# Single substitutions in a minibinder against a BolA family transcriptional regulator

The binder covers a mixed surface of the target, a BolA family transcriptional regulator from Pseudomonadota. This surface includes a helix that displays aliphatic, aromatic and basic side chains, the loop that follows it, and a neighboring β-strand. The target sequence may represent one domain of the protein.

Target sequence: MDQSKRLIAIEERLRESLSVELLEIADESHMHKGHPGAASGGSHFALTIAAREFDGITLVERHRLIYSALAEFIPADIHALRITIITTQNSSNRAN

Starting design, an 89-residue minibinder: NNLAGASFGPLFPFPGEKGFYTFNLGTVPYPEGVSDEEFIERAKEAAREAMRNMSEIHRRYFEENEVTEEDLVELMEDIAKIVIKNLKQ

All structures and outcomes described here are predicted computationally, not measured by experiment.

In the starting design, binder helix 3 lies along the target helix and loop. Binder E74 and D78 form salt bridges with target R64, while binder L75, I79, I82, V83 and L87 cover a track from target H63 to P75. Binder Y61, N65 and V67 gather around target L59. In strand 1, binder P10 meets target Y67, and binder L11 meets target L81 and R82. Each variant makes one substitution in the running best, which is initially this design.

## 1. N65M

N65M, in binder helix 2, ranks worse than the starting design. Methionine rests against target L59 as asparagine does, but the binder shifts, separating its P10 from target Y67, its L11 from target R82 and its L87 from target P75. A nonpolar side chain is a plausible partner for leucine, so the cost may lie in these distant losses.

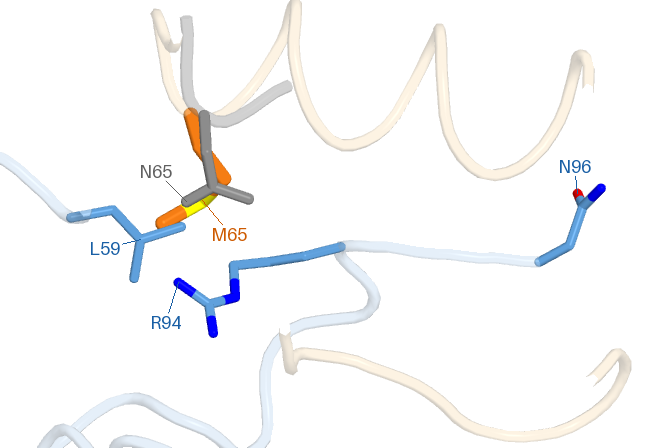
Binder N65M with target L59, R94 and N96, showing the old side chain in gray, the new one in orange and target residues in blue. Each close-up shows one of several predicted models, with close polar atoms joined by dashes; the description keeps to bonds found in a majority of the models.

## 2. V83L

The helix 3 substitution V83L is disfavored by the calculation. Valine sits against target P75, whereas leucine finds no consistent partner, and the accompanying movement takes binder P10 off target Y67. The shorter, β-branched valine probably fits better beside the proline ring.

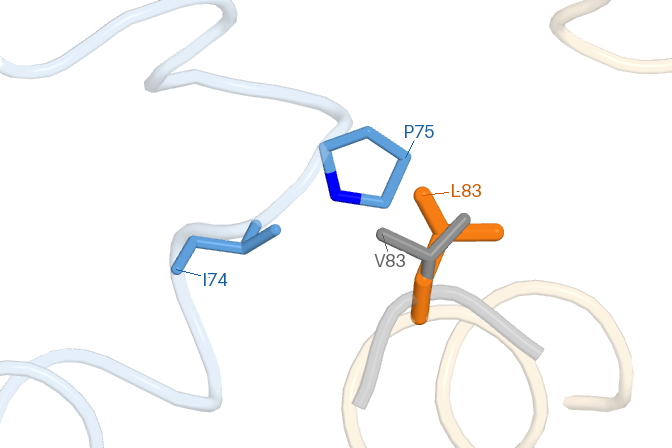
Binder V83L with target I74 and P75.

## 3. N86R

N86R, near the end of helix 3, underperforms in silico. Asparagine hydrogen-bonds to the target backbone at A71 and I74. Arginine bonds to the backbone at E72 and I74 and lies against those residues, but the pose shifts and binder L11 loses target R82. Accommodating the longer hydrogen-bond donor may pull the binder out of position.

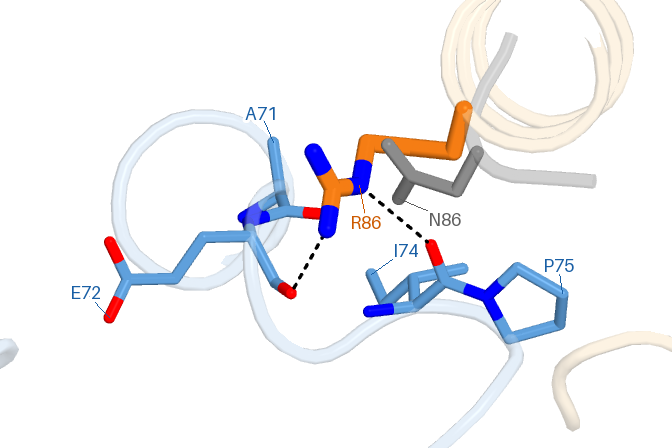
Binder N86R with target A71, E72, I74 and P75.

## 4. S7N

With S7N, in the loop before strand 1, the design ranks about level with the running best. Neither serine nor asparagine keeps a stable contact with the target. The modelled pose is different, but it brings no clear advantage, and serine is retained.

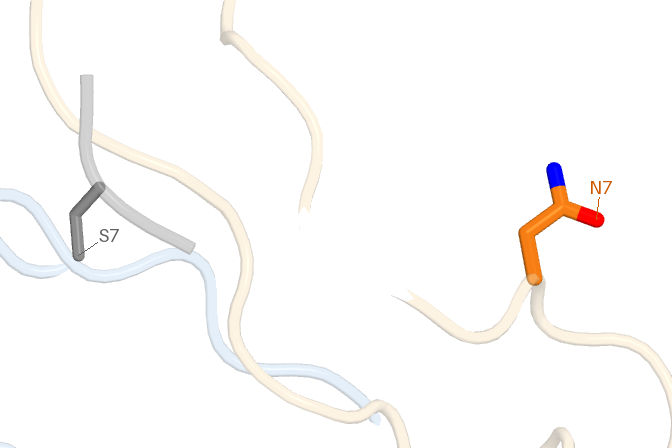
Binder S7N, with the old binder overlaid on the new pose and no target residue near enough to draw.

## 5. F12W

F12W enlarges an aromatic side chain in strand 1 and leaves the ranking essentially unchanged. The binder shifts, but neither ring system engages the target steadily in these poses, so the added surface apparently goes unused. Phenylalanine stays.

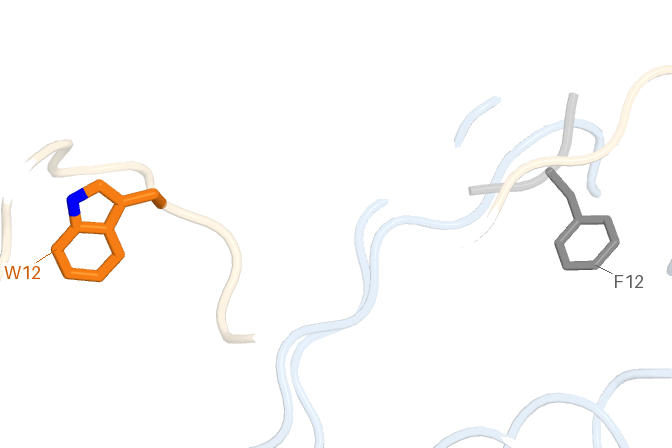
Binder F12W, with the old binder overlaid on the new pose and no target residue within drawing range.

## 6. L75N

L75N, in helix 3, is neither favored nor disfavored by the calculation. Leucine lies against target H63 and R64, while asparagine, in a shifted pose, meets target Y67. Binder N24 picks up target A80, but binder P10 and L11 lose target Y67 and R82, respectively. These changes may offset each other, and the substitution is not kept.

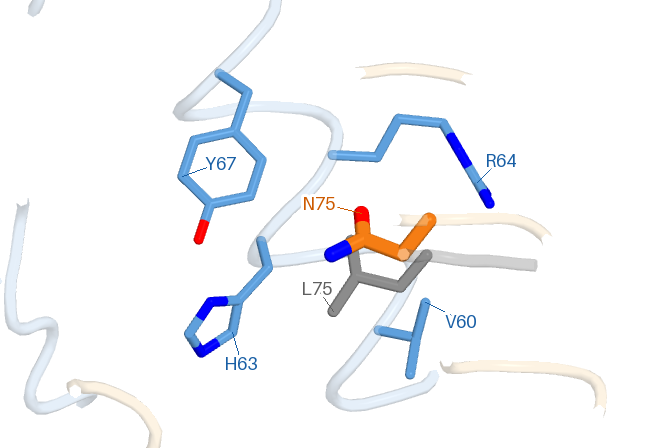
Binder L75N with target V60, H63, R64 and Y67.

## 7. N86D

N86D, in helix 3, ranks far worse than the running best. The variant cannot be placed reliably on the target, so its contacts are unknown. The original amide hydrogen-bonds to the backbone of target A71 and I74, and a carboxylate of similar size cannot donate to backbone carbonyls. Together with N86R, this suggests that the site prefers a short hydrogen-bond donor.

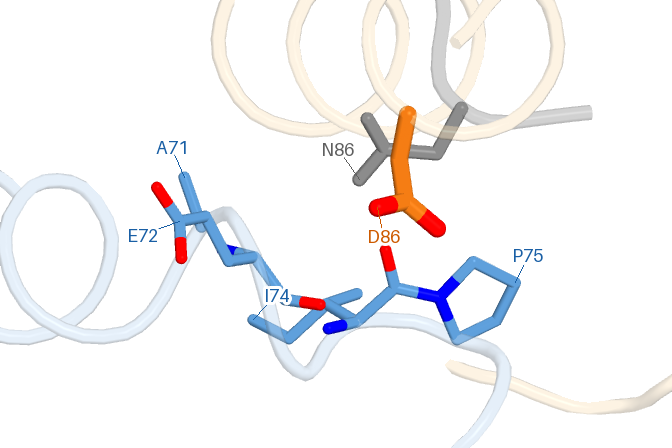
Binder N86D with target A71, E72, I74 and P75.

## 8. S7M

The loop variant S7M is about as likely to bind as the running best, by the model, and is set aside. The pose shifts, but methionine, like serine, has no lasting contact with the target. With asparagine also neutral, this position appears tolerant in the starting design.

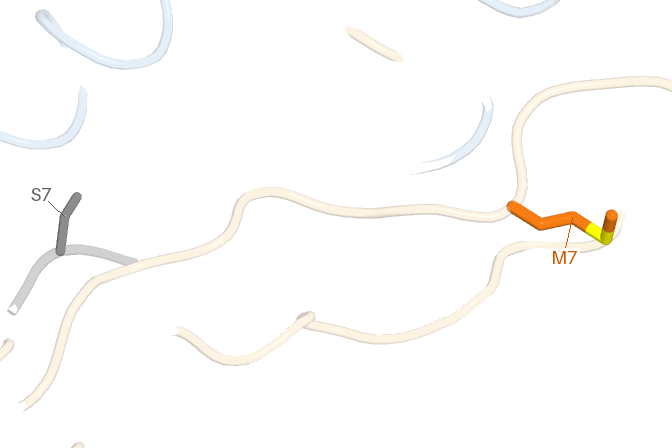
Binder S7M, with the old binder overlaid on the new pose and no target residue near enough to draw.

## 9. A6N

A6N, in the same loop, makes no appreciable difference to the ranking. Although the binder moves, neither alanine nor the larger, polar asparagine settles against the target. The starting design remains the running best.

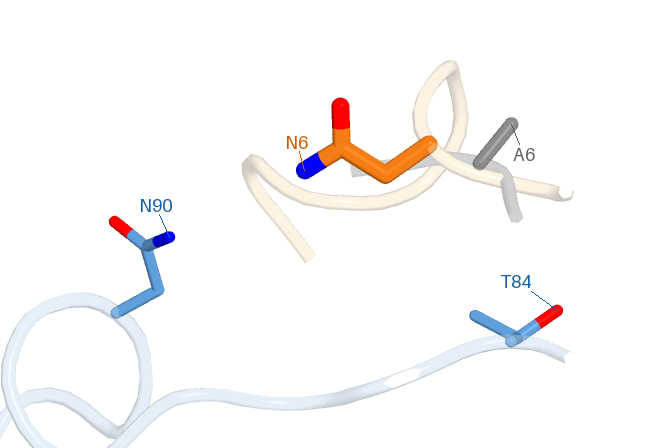
Binder A6N with target T84 and N90.

## 10. P13R

P13R, in strand 1, outperforms the starting design in silico and becomes the running best. Proline has no stable target contact, whereas arginine forms a main-chain hydrogen bond with target I83, hydrogen-bonds to T84 and lies along R82. In the shifted pose, binder G9 pairs with the backbone of target H79 and binder F62 reaches target L59, while binder P10 leaves target Y67.

Proline lacks a backbone NH and restricts strand geometry, so its removal plausibly lets strand 1 pair with the target strand. The gain comes despite the neighboring positive charges of binder R13 and target R82. This variant does not separate the effect of losing proline from that of gaining arginine.

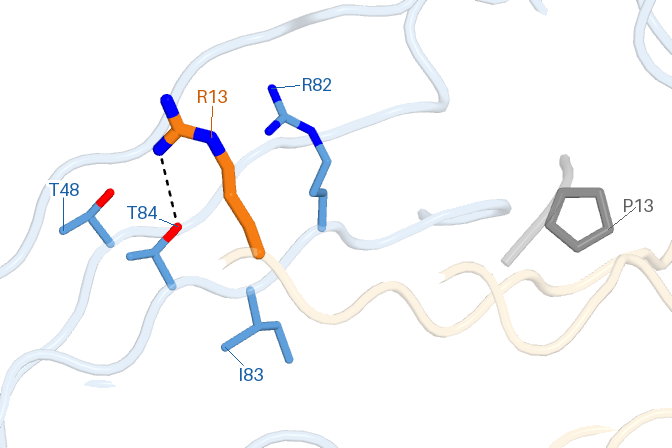
Binder P13R with target T48, R82, I83 and T84, the old binder overlaid on the new pose.

## 11. F12V

Made in the design that now carries R13, the strand 1 substitution F12V ranks worse. In this background, phenylalanine rests on target L59 and H63, while valine only grazes L59. The main-chain hydrogen bonds from binder G9, L11 and R13 to target H79, L81 and I83 also disappear. Valine generally suits β-strands, but here the reach of the aromatic ring seems to help hold the paired strand in place.

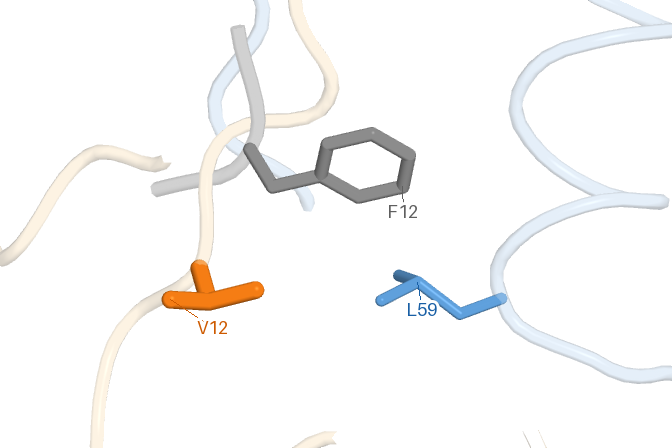
Binder F12V with target L59, the old binder overlaid on the new pose.

## 12. G9S

G9S, in strand 1, is strongly disfavored by the calculation. Glycine pairs with the backbone of target H79, whereas serine merely brushes target L81, R82 and I83. As the pose shifts, binder L11 loses its main-chain bond to target L81, binder F12 leaves target L59 and binder A6 leaves target P75. Binder L75 gains target V60, but the disrupted strand pairing probably matters more.

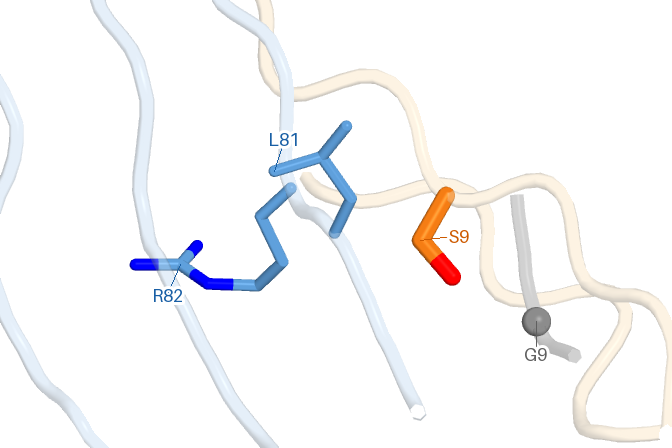
Binder G9S with target L81 and R82, the old binder overlaid on the new pose.

## 13. G9T

G9T, at the same strand position, ranks far better and is carried forward alongside R13. Threonine keeps the main-chain bond to target H79, adds backbone pairing with L81 and sits against A80. Neighboring binder F8 gains target A80 and L81, although binder L75 loses target H63 and binder L87 loses target P75.

Serine also has a hydroxyl, so that group alone is unlikely to explain the result. The β-branched shape of threonine may favor an extended backbone and supply packing against target A80 that serine does not.

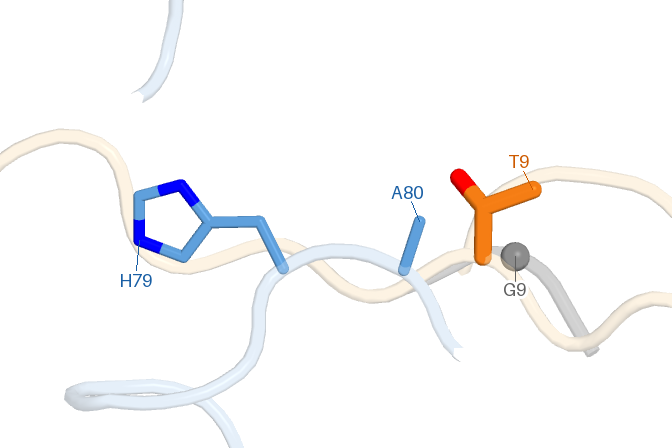
Binder G9T with target H79 and A80.

## 14. A6V

The loop substitution A6V makes the design with T9 and R13 much less likely to bind, by the model. Alanine only skims target P75, and valine holds no contact. The larger change is nearby: binder F8 leaves target Y67, I74 and I78 for H63 as the pose shifts. Binder T9 gains target R82, and binder L75 regains target H63. Since A6N is neutral in the starting design, the penalty may reflect valine's branching or a loop that has less room in the current pose.

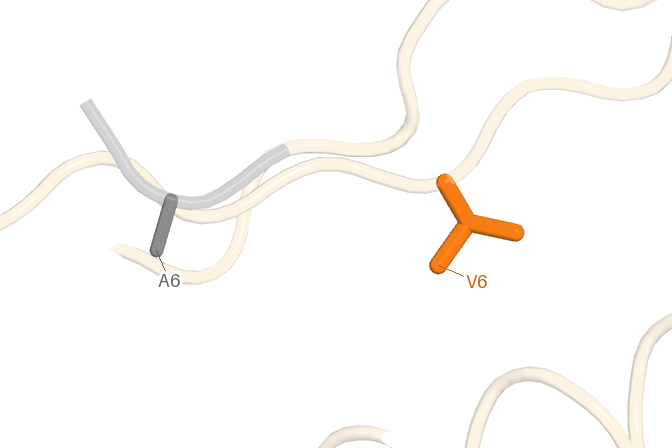
Binder A6V, with the old binder overlaid on the new pose and no target residue within drawing range.

## 15. L11F

L11F, in strand 1, underperforms the running best by a wide margin in silico. Leucine pairs with the backbone of target L81 and I83 and lies against L81 and R82. Phenylalanine keeps the I83 bond and the R82 contact but exchanges L81 for T84.

Binder F8 again moves from target Y67, I74 and I78 to H63, while binder S7 gains a backbone hydrogen bond to target Y67 and binder L75 meets target H63. The bulky ring appears to displace the strand, and the resemblance to A6V suggests that the seating of F8 matters.

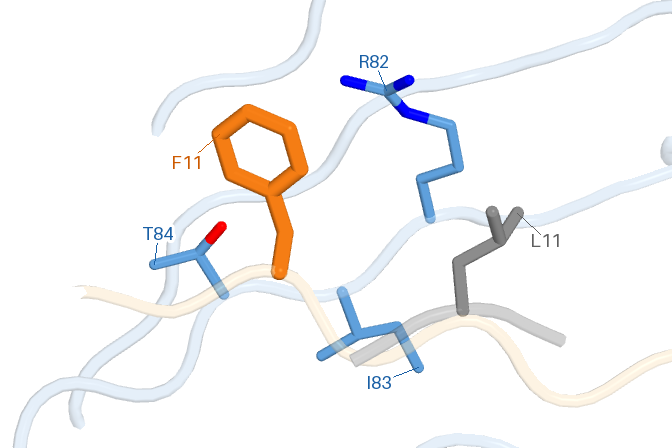
Binder L11F with target R82, I83 and T84, the old binder overlaid on the new pose.

## 16. Y61E

Y61E, in helix 2, is disfavored by the calculation. Tyrosine covers target L59, whereas glutamate has no consistent contact, as might be expected of a charged group beside leucine. Binder F14 reaches target L59 and binder L87 returns to target P75, but these contacts apparently do not replace the tyrosine ring.

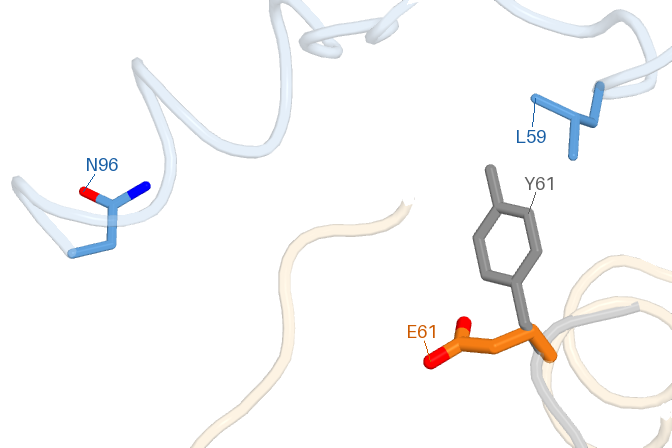
Binder Y61E with target L59 and N96.

## 17. L11N

With L11N in strand 1, the design ranks worse than the running best. Asparagine preserves the main-chain bonds to target L81 and I83 and the contact with R82, but it no longer nestles against L81. Backbone pairing thus seems to be only part of this position's contribution. Leucine may offer nonpolar contact that asparagine lacks, without the bulk of phenylalanine.

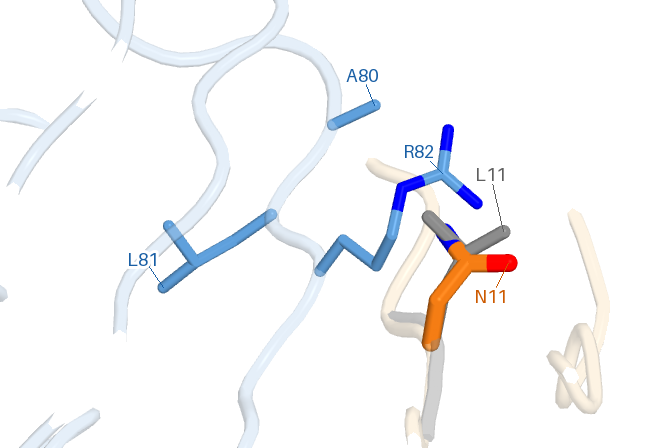
Binder L11N with target A80, L81 and R82.

## 18. F62I

F62I, in helix 2, leaves the design less likely to bind, by the model. Phenylalanine reaches target L59, while isoleucine makes no steady contact. Binder L11 gains target A80 and binder L75 gains target H63 without making up the difference. Both side chains are hydrophobic, so length or shape probably accounts for the preference.

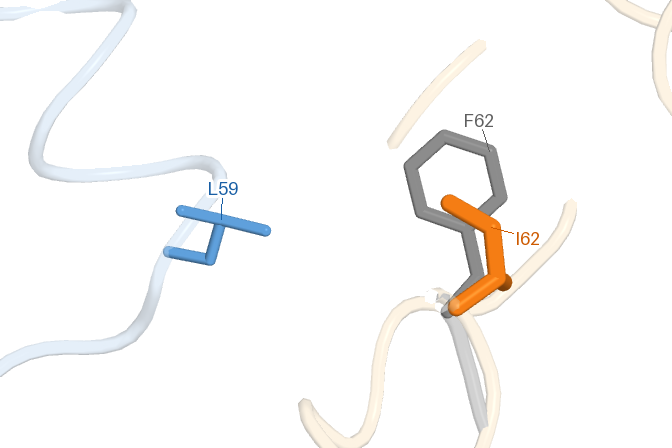
Binder F62I with target L59.

## The resulting design and the target's preferences

The overall best design carries G9T and P13R. It ranks far better than the starting design, and its interface is predicted with confidence.

Final design: NNLAGASFTPLFRFPGEKGFYTFNLGTVPYPEGVSDEEFIERAKEAAREAMRNMSEIHRRYFEENEVTEEDLVELMEDIAKIVIKNLKQ

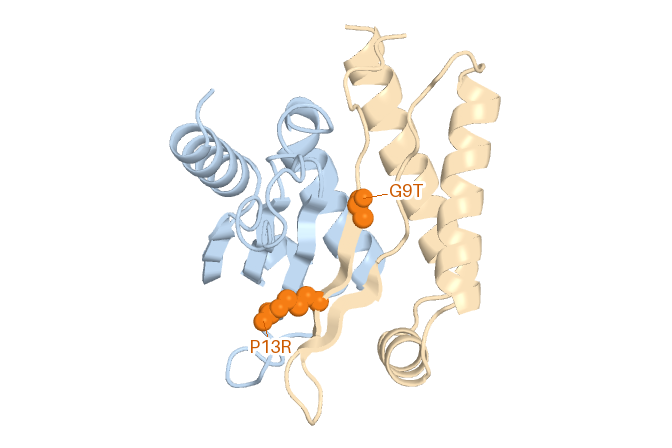
The whole final complex, with the target in pale blue, the binder in pale orange and the substituted side chains T9 and R13 as orange spheres.

The predictions favor a binder whose strand 1 pairs with the target backbone at H79, L81 and I83. They prefer threonine to glycine at binder position 9, and strongly disfavor serine. At position 13 they prefer arginine to proline, possibly for its free backbone NH. Position 11 is better served by a medium aliphatic side chain such as leucine than by phenylalanine or asparagine. In the preceding loop, binder F8 is best seated against target Y67, I74 and I78, an arrangement lost with valine at position 6.

Around target L59, the calculation favors aromatic side chains at binder positions 12, 61 and 62 over the smaller or charged replacements tried. Along binder helix 3, it favors compact V83 against target P75 and the short, neutral amide of N86 against the backbone of target A71 and I74. The acidic binder residues E74 and D78 pair with target R64, and the aliphatic I79 and I82 cover target Y67, although no variant tests them. Binder positions 7 and 75 tolerate the changes made in the starting design. By these predictions, the substitutions most worth avoiding are aspartate at position 86 and those that dislodge the paired strand or the adjacent F8.